Target, the MerR-type helix-turn-helix domain of the Escherichia coli redox-sensitive transcriptional activator SoxR: LLTPGEVAKRSGVAVSALHFYESKGLITSIRNSGNQRRYKRDVLRYVAIIKIAQRIGIPLATIGEAFGV

Starting binder, an antibody Fv: VH: EVQLVQSGAEVKKPGSSVKVSCKASGYTFTNYAIHWVRQAPGQGLEWIGEIIIVIGVTNYNQKFKDRATLTVDKSTSTAYMELSSLRSEDTAVYYCARAGVSYYRILADFIWGQGTLVTVSS VL: DIQMTQSPSSVSASVGDRVTITCKASQGISDSLAWYQQKPGKSPKLLIYAAGNLASGVPSRFSDSGSGTDFTLTISSLQPEDFATYFCQQYYGLTWTFGGGTKVEIK

Computed backbone of the complex, before any changes:
């Protein structure tokens, strides 16, 4: 599992962006026993998709449809 | 009904290229990824790569990344796999498959095409 | 890459037998494992994914178990239509890898 800091560093986004994507239902976290956010490694795939979509002007709603949300 | 219909069998010479098509129907093409998998005669399955259609991003098996090219034509809902510098060991049935884009649903709506035999012989 | 080691390579069995096929990942993949059935000349057919999610139309005699690295497909009572080759597959990472397959044959 990855911390928000590790995901942010590897994805090139701020931790606040991860929280925003999660609030939109585009990614999901797991809570550990200390109630801290953790992410499965595949979250790196989803954040990369979202970044590219935003860069090229694809609406987040369209990405949400592709993600099944 | 949801379908993936692939192009017909091909016979190729070593050193040439092949381009296999995969026509999707019955669903919103851009909401999914298309994966490509091959199976040599009497052998197991080998993943070639995927294309995430909504953003046009490809991910390749490292073994194929210098020879395989995955593309789509959104206007015809058709995916393509091109494999260059063919060798006899590339003889296989090539499958396209529809998979979800998100982790939680990646195989929930999974469908295979019928397969395309590519034979590489002198 | 994540290597998938599948065993046995073949099984001779009779109708009604319990058949168990195992698959081992070279690193932890959580529950990101799928099982496929393939009959000669046909496309593979998805059976199970993500710990016990049976694909549409798959009979309940098919079940799986395991997480992390060690996984098992079980056919509780083998039927004539179950003679086929079975593959495991991981989808945990950015790449997919498949096990080498297990051929289930009539004894």
């Amino acid at each position: 599992l990855l911390t928000p800091g590790e995901v942010a560093k590897r994805s090139g986004v701020a931790v606040s962006a991860l929280h925003f994507y999660e609030s939109k239902g585009l990614i999901t976290s797991i809570r550990n026993s200390g109630n801290q956010r953790r992410y499965k490694r595949d979250v790196l795939r989803y954040v990369a998709i979202i970044k590219i979509a935003q860069r090229i002007g694809i609406p987040l709603a369209t990405i949400g449809e592709a993600f099944g949300v | 009904e949801v379908q993936l219909v692939q192009s017909g069998a091909e016979v190729k010479k070593p050193g040439s290229s092949v381009k296999v098509s995969c026509k999707a129907s019955g669903y919103t093409f851009t909401n999914y990824a298309i994966h490509w998998v091959r199976q040599a005669p009497g052998q197991g399955l080998e993943w070639i790569g995927e294309i995430i259609i909504v953003i046009g991003v490809t991910n390749y098996n490292q073994k194929f990344k210098d020879r395989a090219t995955l593309t789509v034509d959104k206007s015809t809902s058709t995916a393509y796999m091109e494999l260059s510098s063919l060798r006899s060991e590339d003889t296989a049935v090539y499958y396209c498959a529809r998979a979800g884009v998100s982790y939680y649903r990646i195989l929930a709506d999974f469908i295979w095409g019928q397969g395309t035999l590519v034979t590489v012989s002198s | 890459d994540i290597q998938m080691t599948q065993s046995p390579s073949s099984v001779s069995a009779s109708v009604g037998d319990r058949v168990t096929i195992t698959c081992k990942a070279s690193q932890g993949i959580s529950d990101s494992l799928a099982w496929y059935q393939q009959k000669p000349g046909k496309s593979p057919k998805l059976l199970i994914y993500a710990a016990g999610n049976l694909a549409s139309g798959v009979p309940s005699r098919f079940s799986d178990s395991g997480s992390g690295t060690d996984f098992t497909l079980t056919i509780s009572s083998l039927q004539p239509e179950d003679f086929a080759t079975y593959f495991c597959q991981q989808y945990y990472g950015l790449t997919w890898t498949f096990g080498g397959g297990t051929k289930v044959e009539i004894k």

The site was mostly helical, with a charged patch (K40, D42, R45) beside a largely hydrophobic surface (Y46, I49, I52, A53, I63, A66, F67) edged by E65. Target residues carry no prefix, H: and L: mark the binder's heavy and light chains, and numbering is sequential along each chain. At the outset, CDR-H2 and CDR-H3 supplied most of the contacts.

All structures were predicted, and each effect came from comparing modelled interfaces, with nothing measured. Every candidate was judged against the reference, the best design up to that point.

Looking at H:V57F, the predicted binding verdict was neutral. The CDR-H2 valine had rested on target I52. Phenylalanine kept the position hydrophobic, but the model could not place this candidate reliably, so the fit of the ring was unknown. The starting design remained the reference.

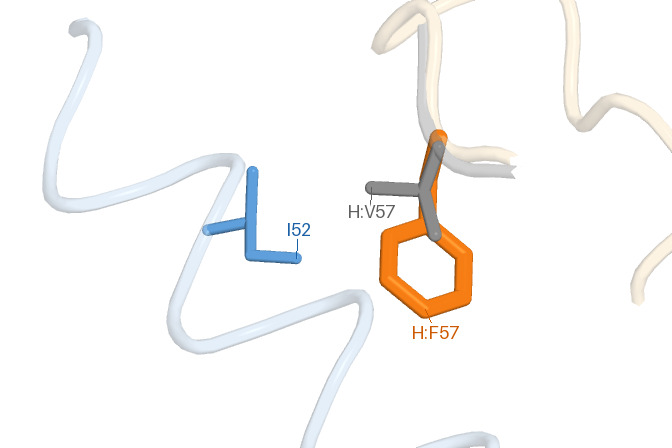
The H:V57F swap near target I52, with the old side chain gray, the new one orange and the target residue blue. In every panel, a dashed line is a polar contact in that particular model; the text follows the consensus of the predictions, so the two can differ.

With H:S102W, the binder's engagement was predicted to be impaired. This CDR-H3 serine had sat against target Y46 and F67 and hydrogen-bonded to the F67 backbone. Tryptophan removed the hydroxyl and may have been too bulky, though no dependable pose emerged to show it. Serine stayed.

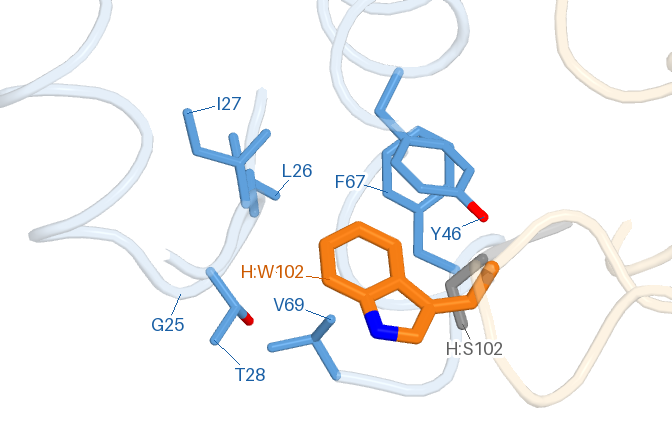
H:S102W with target G25 to T28, Y46, F67 and V69.

Variant H:N31Y, predicted outcome: on par with the reference. The CDR-H1 asparagine had touched target E65 and A66. With tyrosine the binding geometry was uncertain and no new contacts could be assigned, and the swap was set aside.

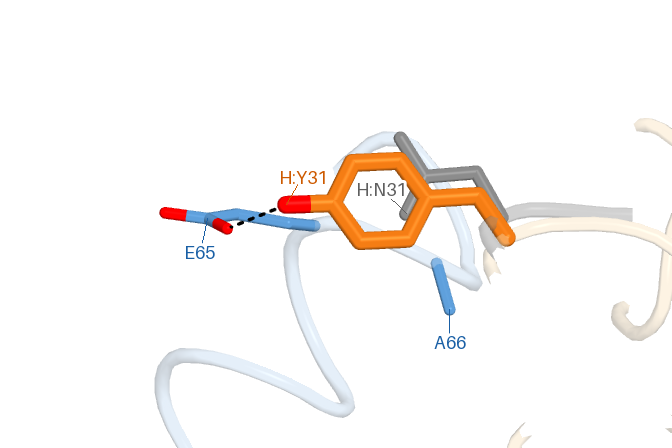
H:N31Y with target E65 and A66.

For H:N31S, the computed verdict on binding was unfavorable. The shorter serine may have failed to reach target E65 and A66, which would fit the tolerance of the larger tyrosine, but this pose was also unresolved. Asparagine was retained.

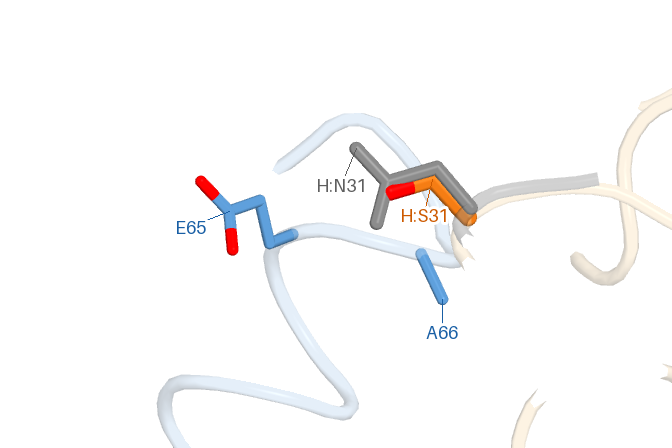
H:N31S with target E65 and A66.

Once the binder took on L:S30D, its modelled engagement was slightly enhanced. The CDR-L1 serine had grazed target K40, whereas aspartate grazed R41. Elsewhere, H:Y104 traded contact with T28 for D42. A negative charge near two basic residues plausibly helped, even with so little direct contact. This candidate became the reference.

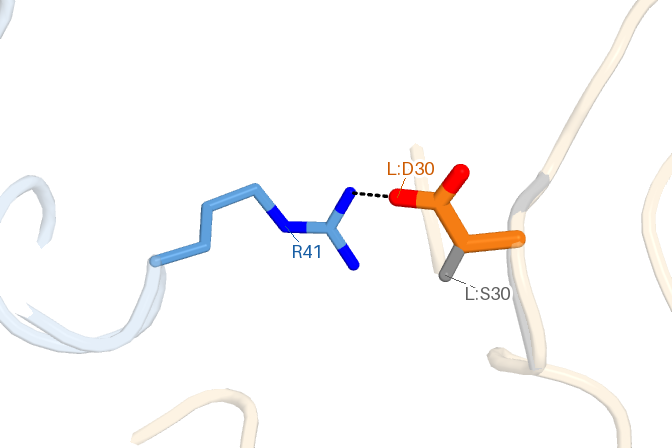
L:S30D with target R41, the old binder overlaid on the new pose.

Variant L:W96F was predicted to bind about as well as the reference. The CDR-L3 tryptophan had made no persistent target contact, and phenylalanine only brushed R45. Other binder residues gained hydrogen bonds to K40 and R41 but lost packing against I58, Y46 and D42, changes that may have cancelled. The swap was not kept.

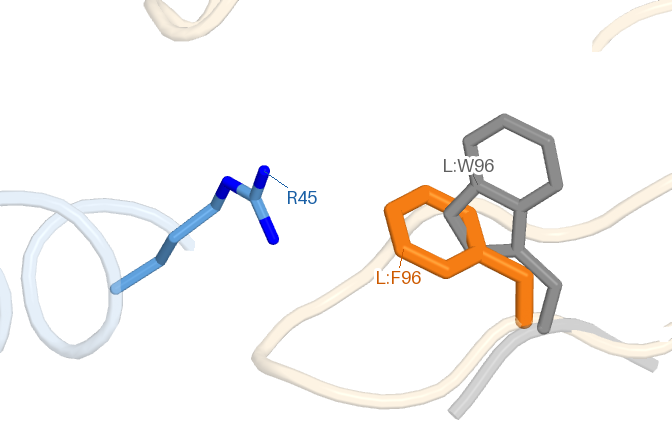
L:W96F with target R45, the old binder overlaid on the new pose.

Looking at H:V54R, the predicted binding verdict was favorable. Valine in CDR-H2 had leaned on target I63, while arginine lay against E65 and A66. Its neighbor H:I55 moved from I49 and I52 to T62 and A66, and H:V57 picked up A53. The longer side chain probably reached this edge of the site more readily, with a charge compatible with E65. The swap joined L:S30D in the reference.

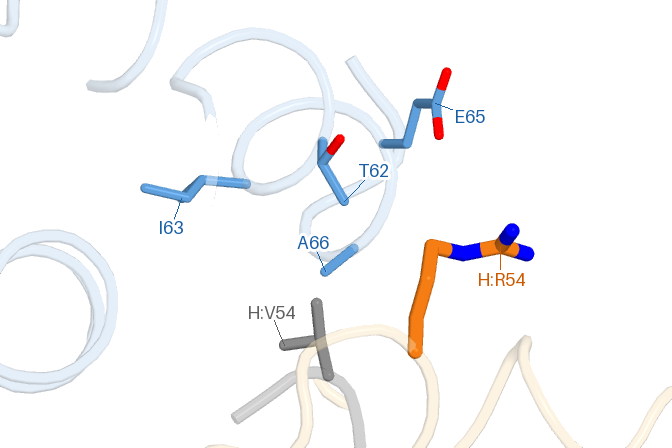
H:V54R with target T62, I63, E65 and A66.

When this updated reference took on L:W96F, its engagement was predicted to suffer. Neither aromatic residue held a lasting target contact, so the effect was presumably indirect. Although H:R54 gained a salt bridge to E65, packing was lost between H:S102 and Y46, L:Y92 and R41, and L:L94 and R45. Tryptophan may have been supporting the surrounding loops in a way that mattered more in this background, and it stayed.

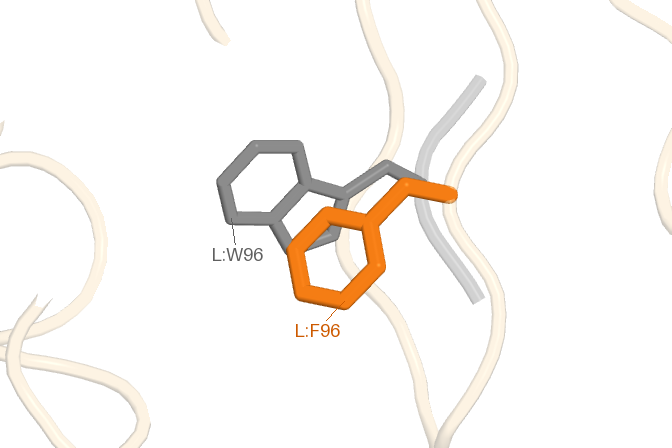
L:W96F, with no target residue near enough to be drawn.

Variant H:E50S, predicted outcome: far looser than the reference. The CDR-H2 glutamate had formed a salt bridge with target R45. Serine, short and uncharged, could not replace that pairing, and the model no longer settled on a pose. The bridge therefore looked like an anchor, and glutamate was retained.

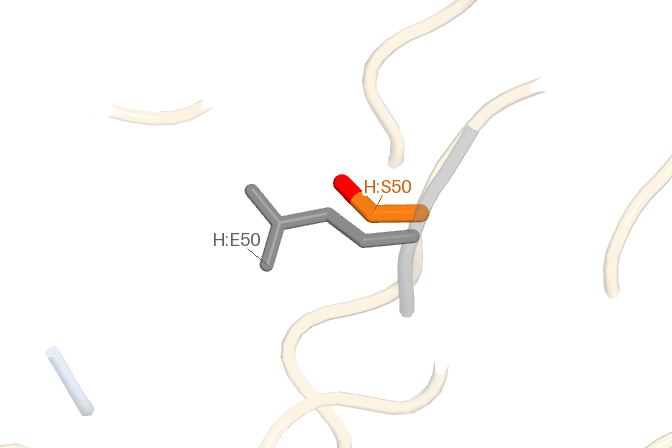
H:E50S, the old binder overlaid on the new pose, with no target residue near enough to be drawn.

For H:V57M, the computed binding verdict was strongly unfavorable. Valine by then nestled among target I49, I52 and A53, and the methionine candidate gave no trustworthy pose. A compact, branched side chain may have suited that surface better than a flexible one. Size alone was a doubtful explanation, since phenylalanine had been neutral in the starting design. Valine stayed.

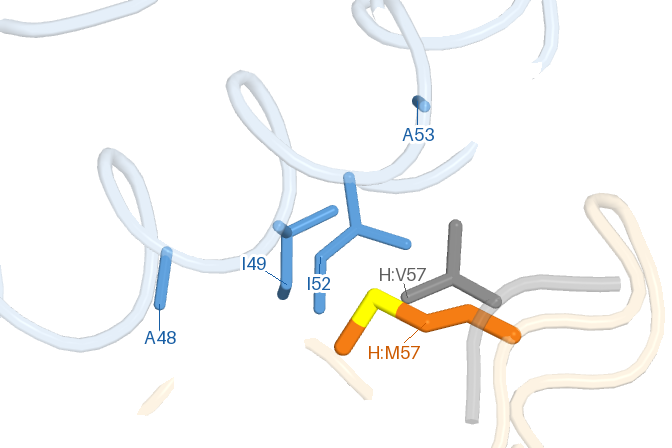
H:V57M with target A48, I49, I52 and A53.

With L:Y92V, the binder's predicted engagement was greatly enhanced. The CDR-L3 tyrosine had contacted target R41; valine met both R41 and D42, and the pose shifted. H:Y103 left D42 and gained I27 and T28, H:S102 exchanged packing on Y46 for F67, and H:V101 lost its backbone hydrogen bond to R45. A small nonpolar residue seemingly let the Fv reseat, with consequences extending into CDR-H3. This candidate became the reference.

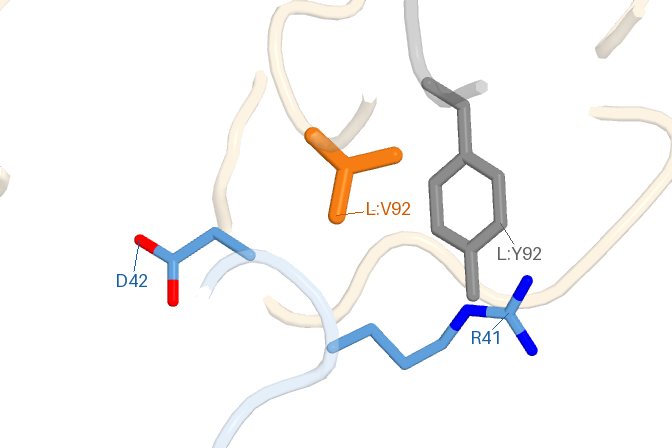
L:Y92V with target R41 and D42.

Variant H:Y103R came out level with the reference in predicted binding. The CDR-H3 tyrosine had covered target L26, I27, T28 and Y46. Arginine gave up the L26 to T28 loop but still lay against Y46, adding contact with K40 and a salt bridge to D42. The charge pair apparently offset the lost packing. Tyrosine was kept.

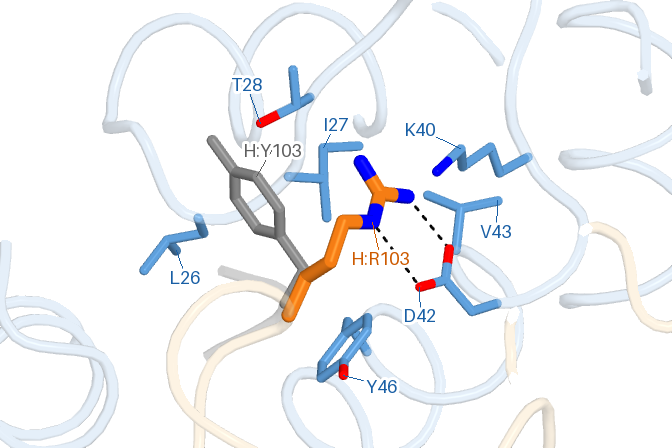
H:Y103R with target L26 to T28, K40, D42 and Y46.

Looking at L:S32R, the modelled binding verdict was slightly unfavorable. The CDR-L1 serine had only skimmed target K40 and D42. Arginine formed a salt bridge with D42 but brought its positive charge close to K40, and H:Y104 lost its hydrogen bond to the F67 backbone. Those costs may have just outweighed the bridge, and the swap was dropped.

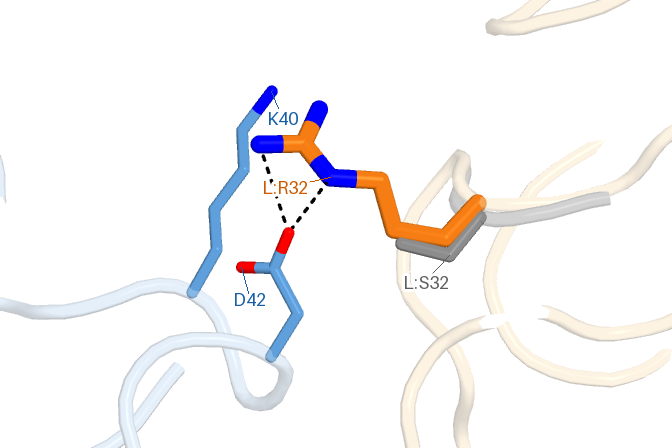
L:S32R with target K40 and D42.

When the binder took on H:R54V, its engagement was expected to weaken. Arginine in this reference both lay against target E65 and A66 and formed a salt bridge with E65. Valine fell back to I63, and H:I55 returned to I49 and I52. The comparison agreed with the earlier one between these two residues, and arginine stayed.

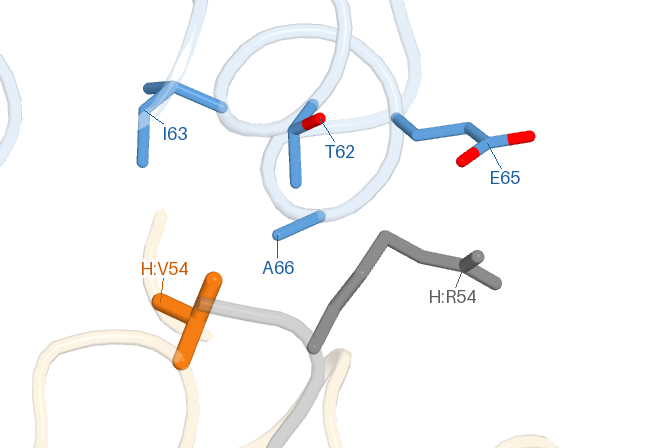
H:R54V with target T62, I63, E65 and A66.

Variant L:V92D, predicted outcome: looser than the reference. Aspartate replaced valine's packing against target R41 and D42 with a salt bridge to R41. Meanwhile H:V101 lost A66 and F67, and H:S102 lost F67. The new charge pair seemingly could not pay for the hydrophobic contact surrendered by CDR-H3, so valine was retained.

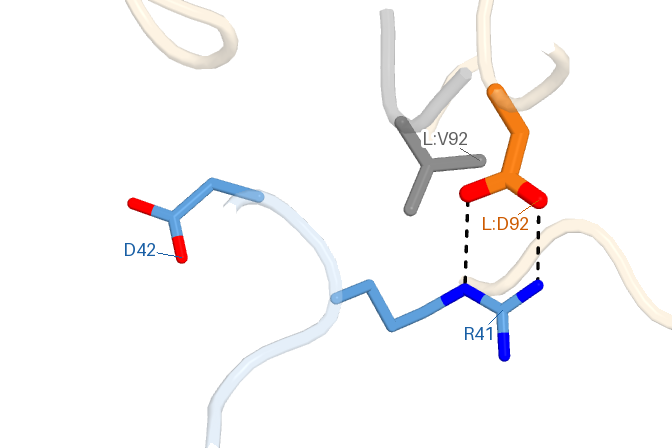
L:V92D with target R41 and D42.

For H:R54L, the computed binding verdict was neutral. Leucine gave up target E65 and A66 and reached I58 instead, while H:I55 moved back to I49 and I52. The E65 salt bridge thus appeared replaceable by hydrophobic contact, and what leucine and arginine shared was more reach than valine. The reference was unchanged.

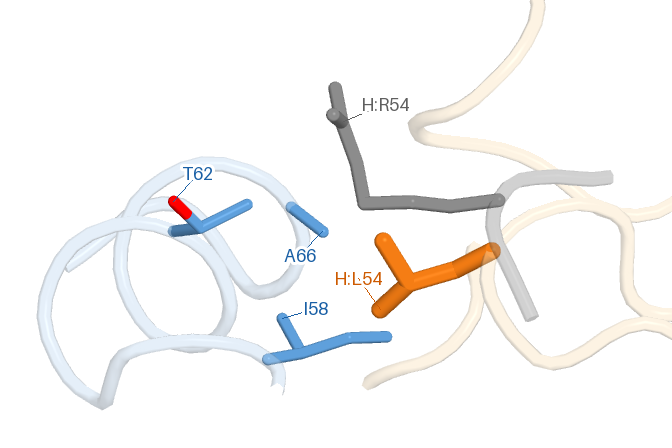
H:R54L with target I58, T62 and A66, the old binder overlaid on the new pose.

With H:Y103N, predicted engagement was severely impaired. Asparagine hydrogen-bonded to target D42 and made a backbone hydrogen bond with Y46, but the ring's packing against L26, I27, T28 and Y46 was gone. Neighboring CDR-H3 residues also lost contacts with A66 and F67. Given that arginine had been tolerated, the position seemed to need a large side chain. Tyrosine stayed.

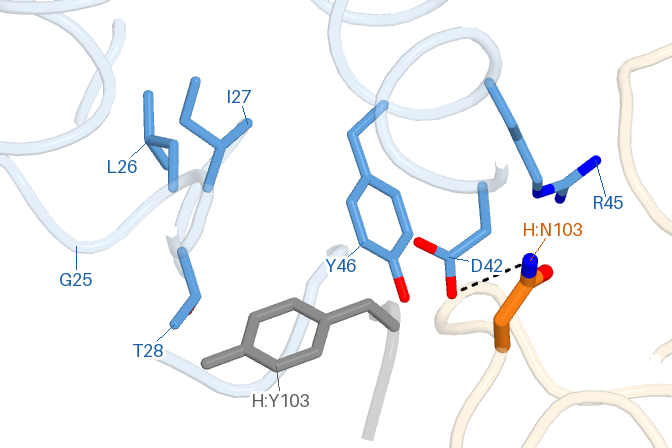
H:Y103N with target G25 to T28, D42, R45 and Y46.

Variant L:V92Q was predicted to bind more loosely than the reference. Glutamine kept valine's contact with target R41 but not D42. L:L94 slid from R45 to I49, and H:Y104 lost its hydrogen bonds to the F67 and G68 backbone. The longer, polar side chain probably disturbed the seating that valine allowed, and it was not adopted.

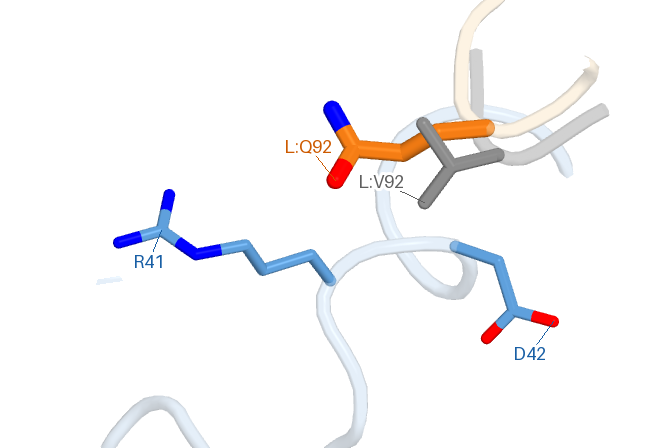
L:V92Q with target R41 and D42.

The best design overall carried L:S30D, H:V54R and L:Y92V, and ranked far above the start in predicted binding, with a confidently modelled interface: VH: EVQLVQSGAEVKKPGSSVKVSCKASGYTFTNYAIHWVRQAPGQGLEWIGEIIIRIGVTNYNQKFKDRATLTVDKSTSTAYMELSSLRSEDTAVYYCARAGVSYYRILADFIWGQGTLVTVSS VL: DIQMTQSPSSVSASVGDRVTITCKASQGIDDSLAWYQQKPGKSPKLLIYAAGNLASGVPSRFSDSGSGTDFTLTISSLQPEDFATYFCQQYVGLTWTFGGGTKVEIK

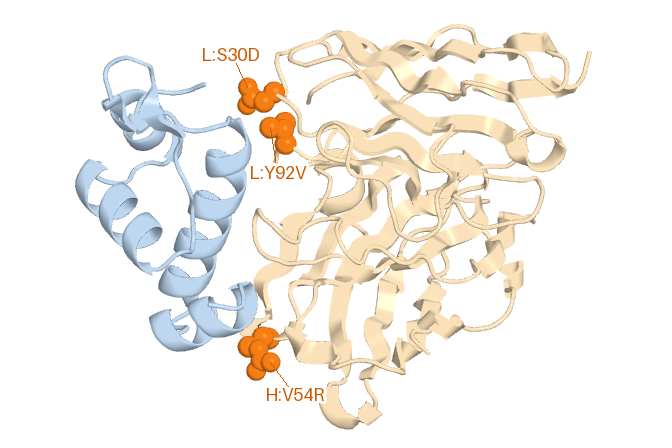
The whole final complex, with the target pale blue, the binder pale orange and the side chains that differ from the start as orange spheres.

Taken together, the predictions favored a binder that met both the charged and the hydrophobic parts of the site. On the charged side, that meant glutamate at H:50 for target R45, a compact nonpolar valine at L:92 against R41 and D42, and, more modestly, aspartate at L:30 near K40 and R41, where L:D31 also paired with K40. On the hydrophobic side, they favored valine at H:57 on I52 and A53, the reach of arginine or leucine at H:54, and a small serine at H:102 beside F67. H:103 did best with a large side chain against Y46, either tyrosine or arginine. H:I52, H:I55, H:V101, H:Y104 and L:L94 also lined the interface but were never varied.

The predictions disfavored removing the acid at H:50, shortening H:31, H:54 or H:103, and placing tryptophan at H:102, methionine at H:57, or a bulky or polar residue at L:92. Replacing L:W96 was neutral at best, despite its lack of steady contact. They also argued against adding a salt bridge where it brought like charges together or cost packing elsewhere.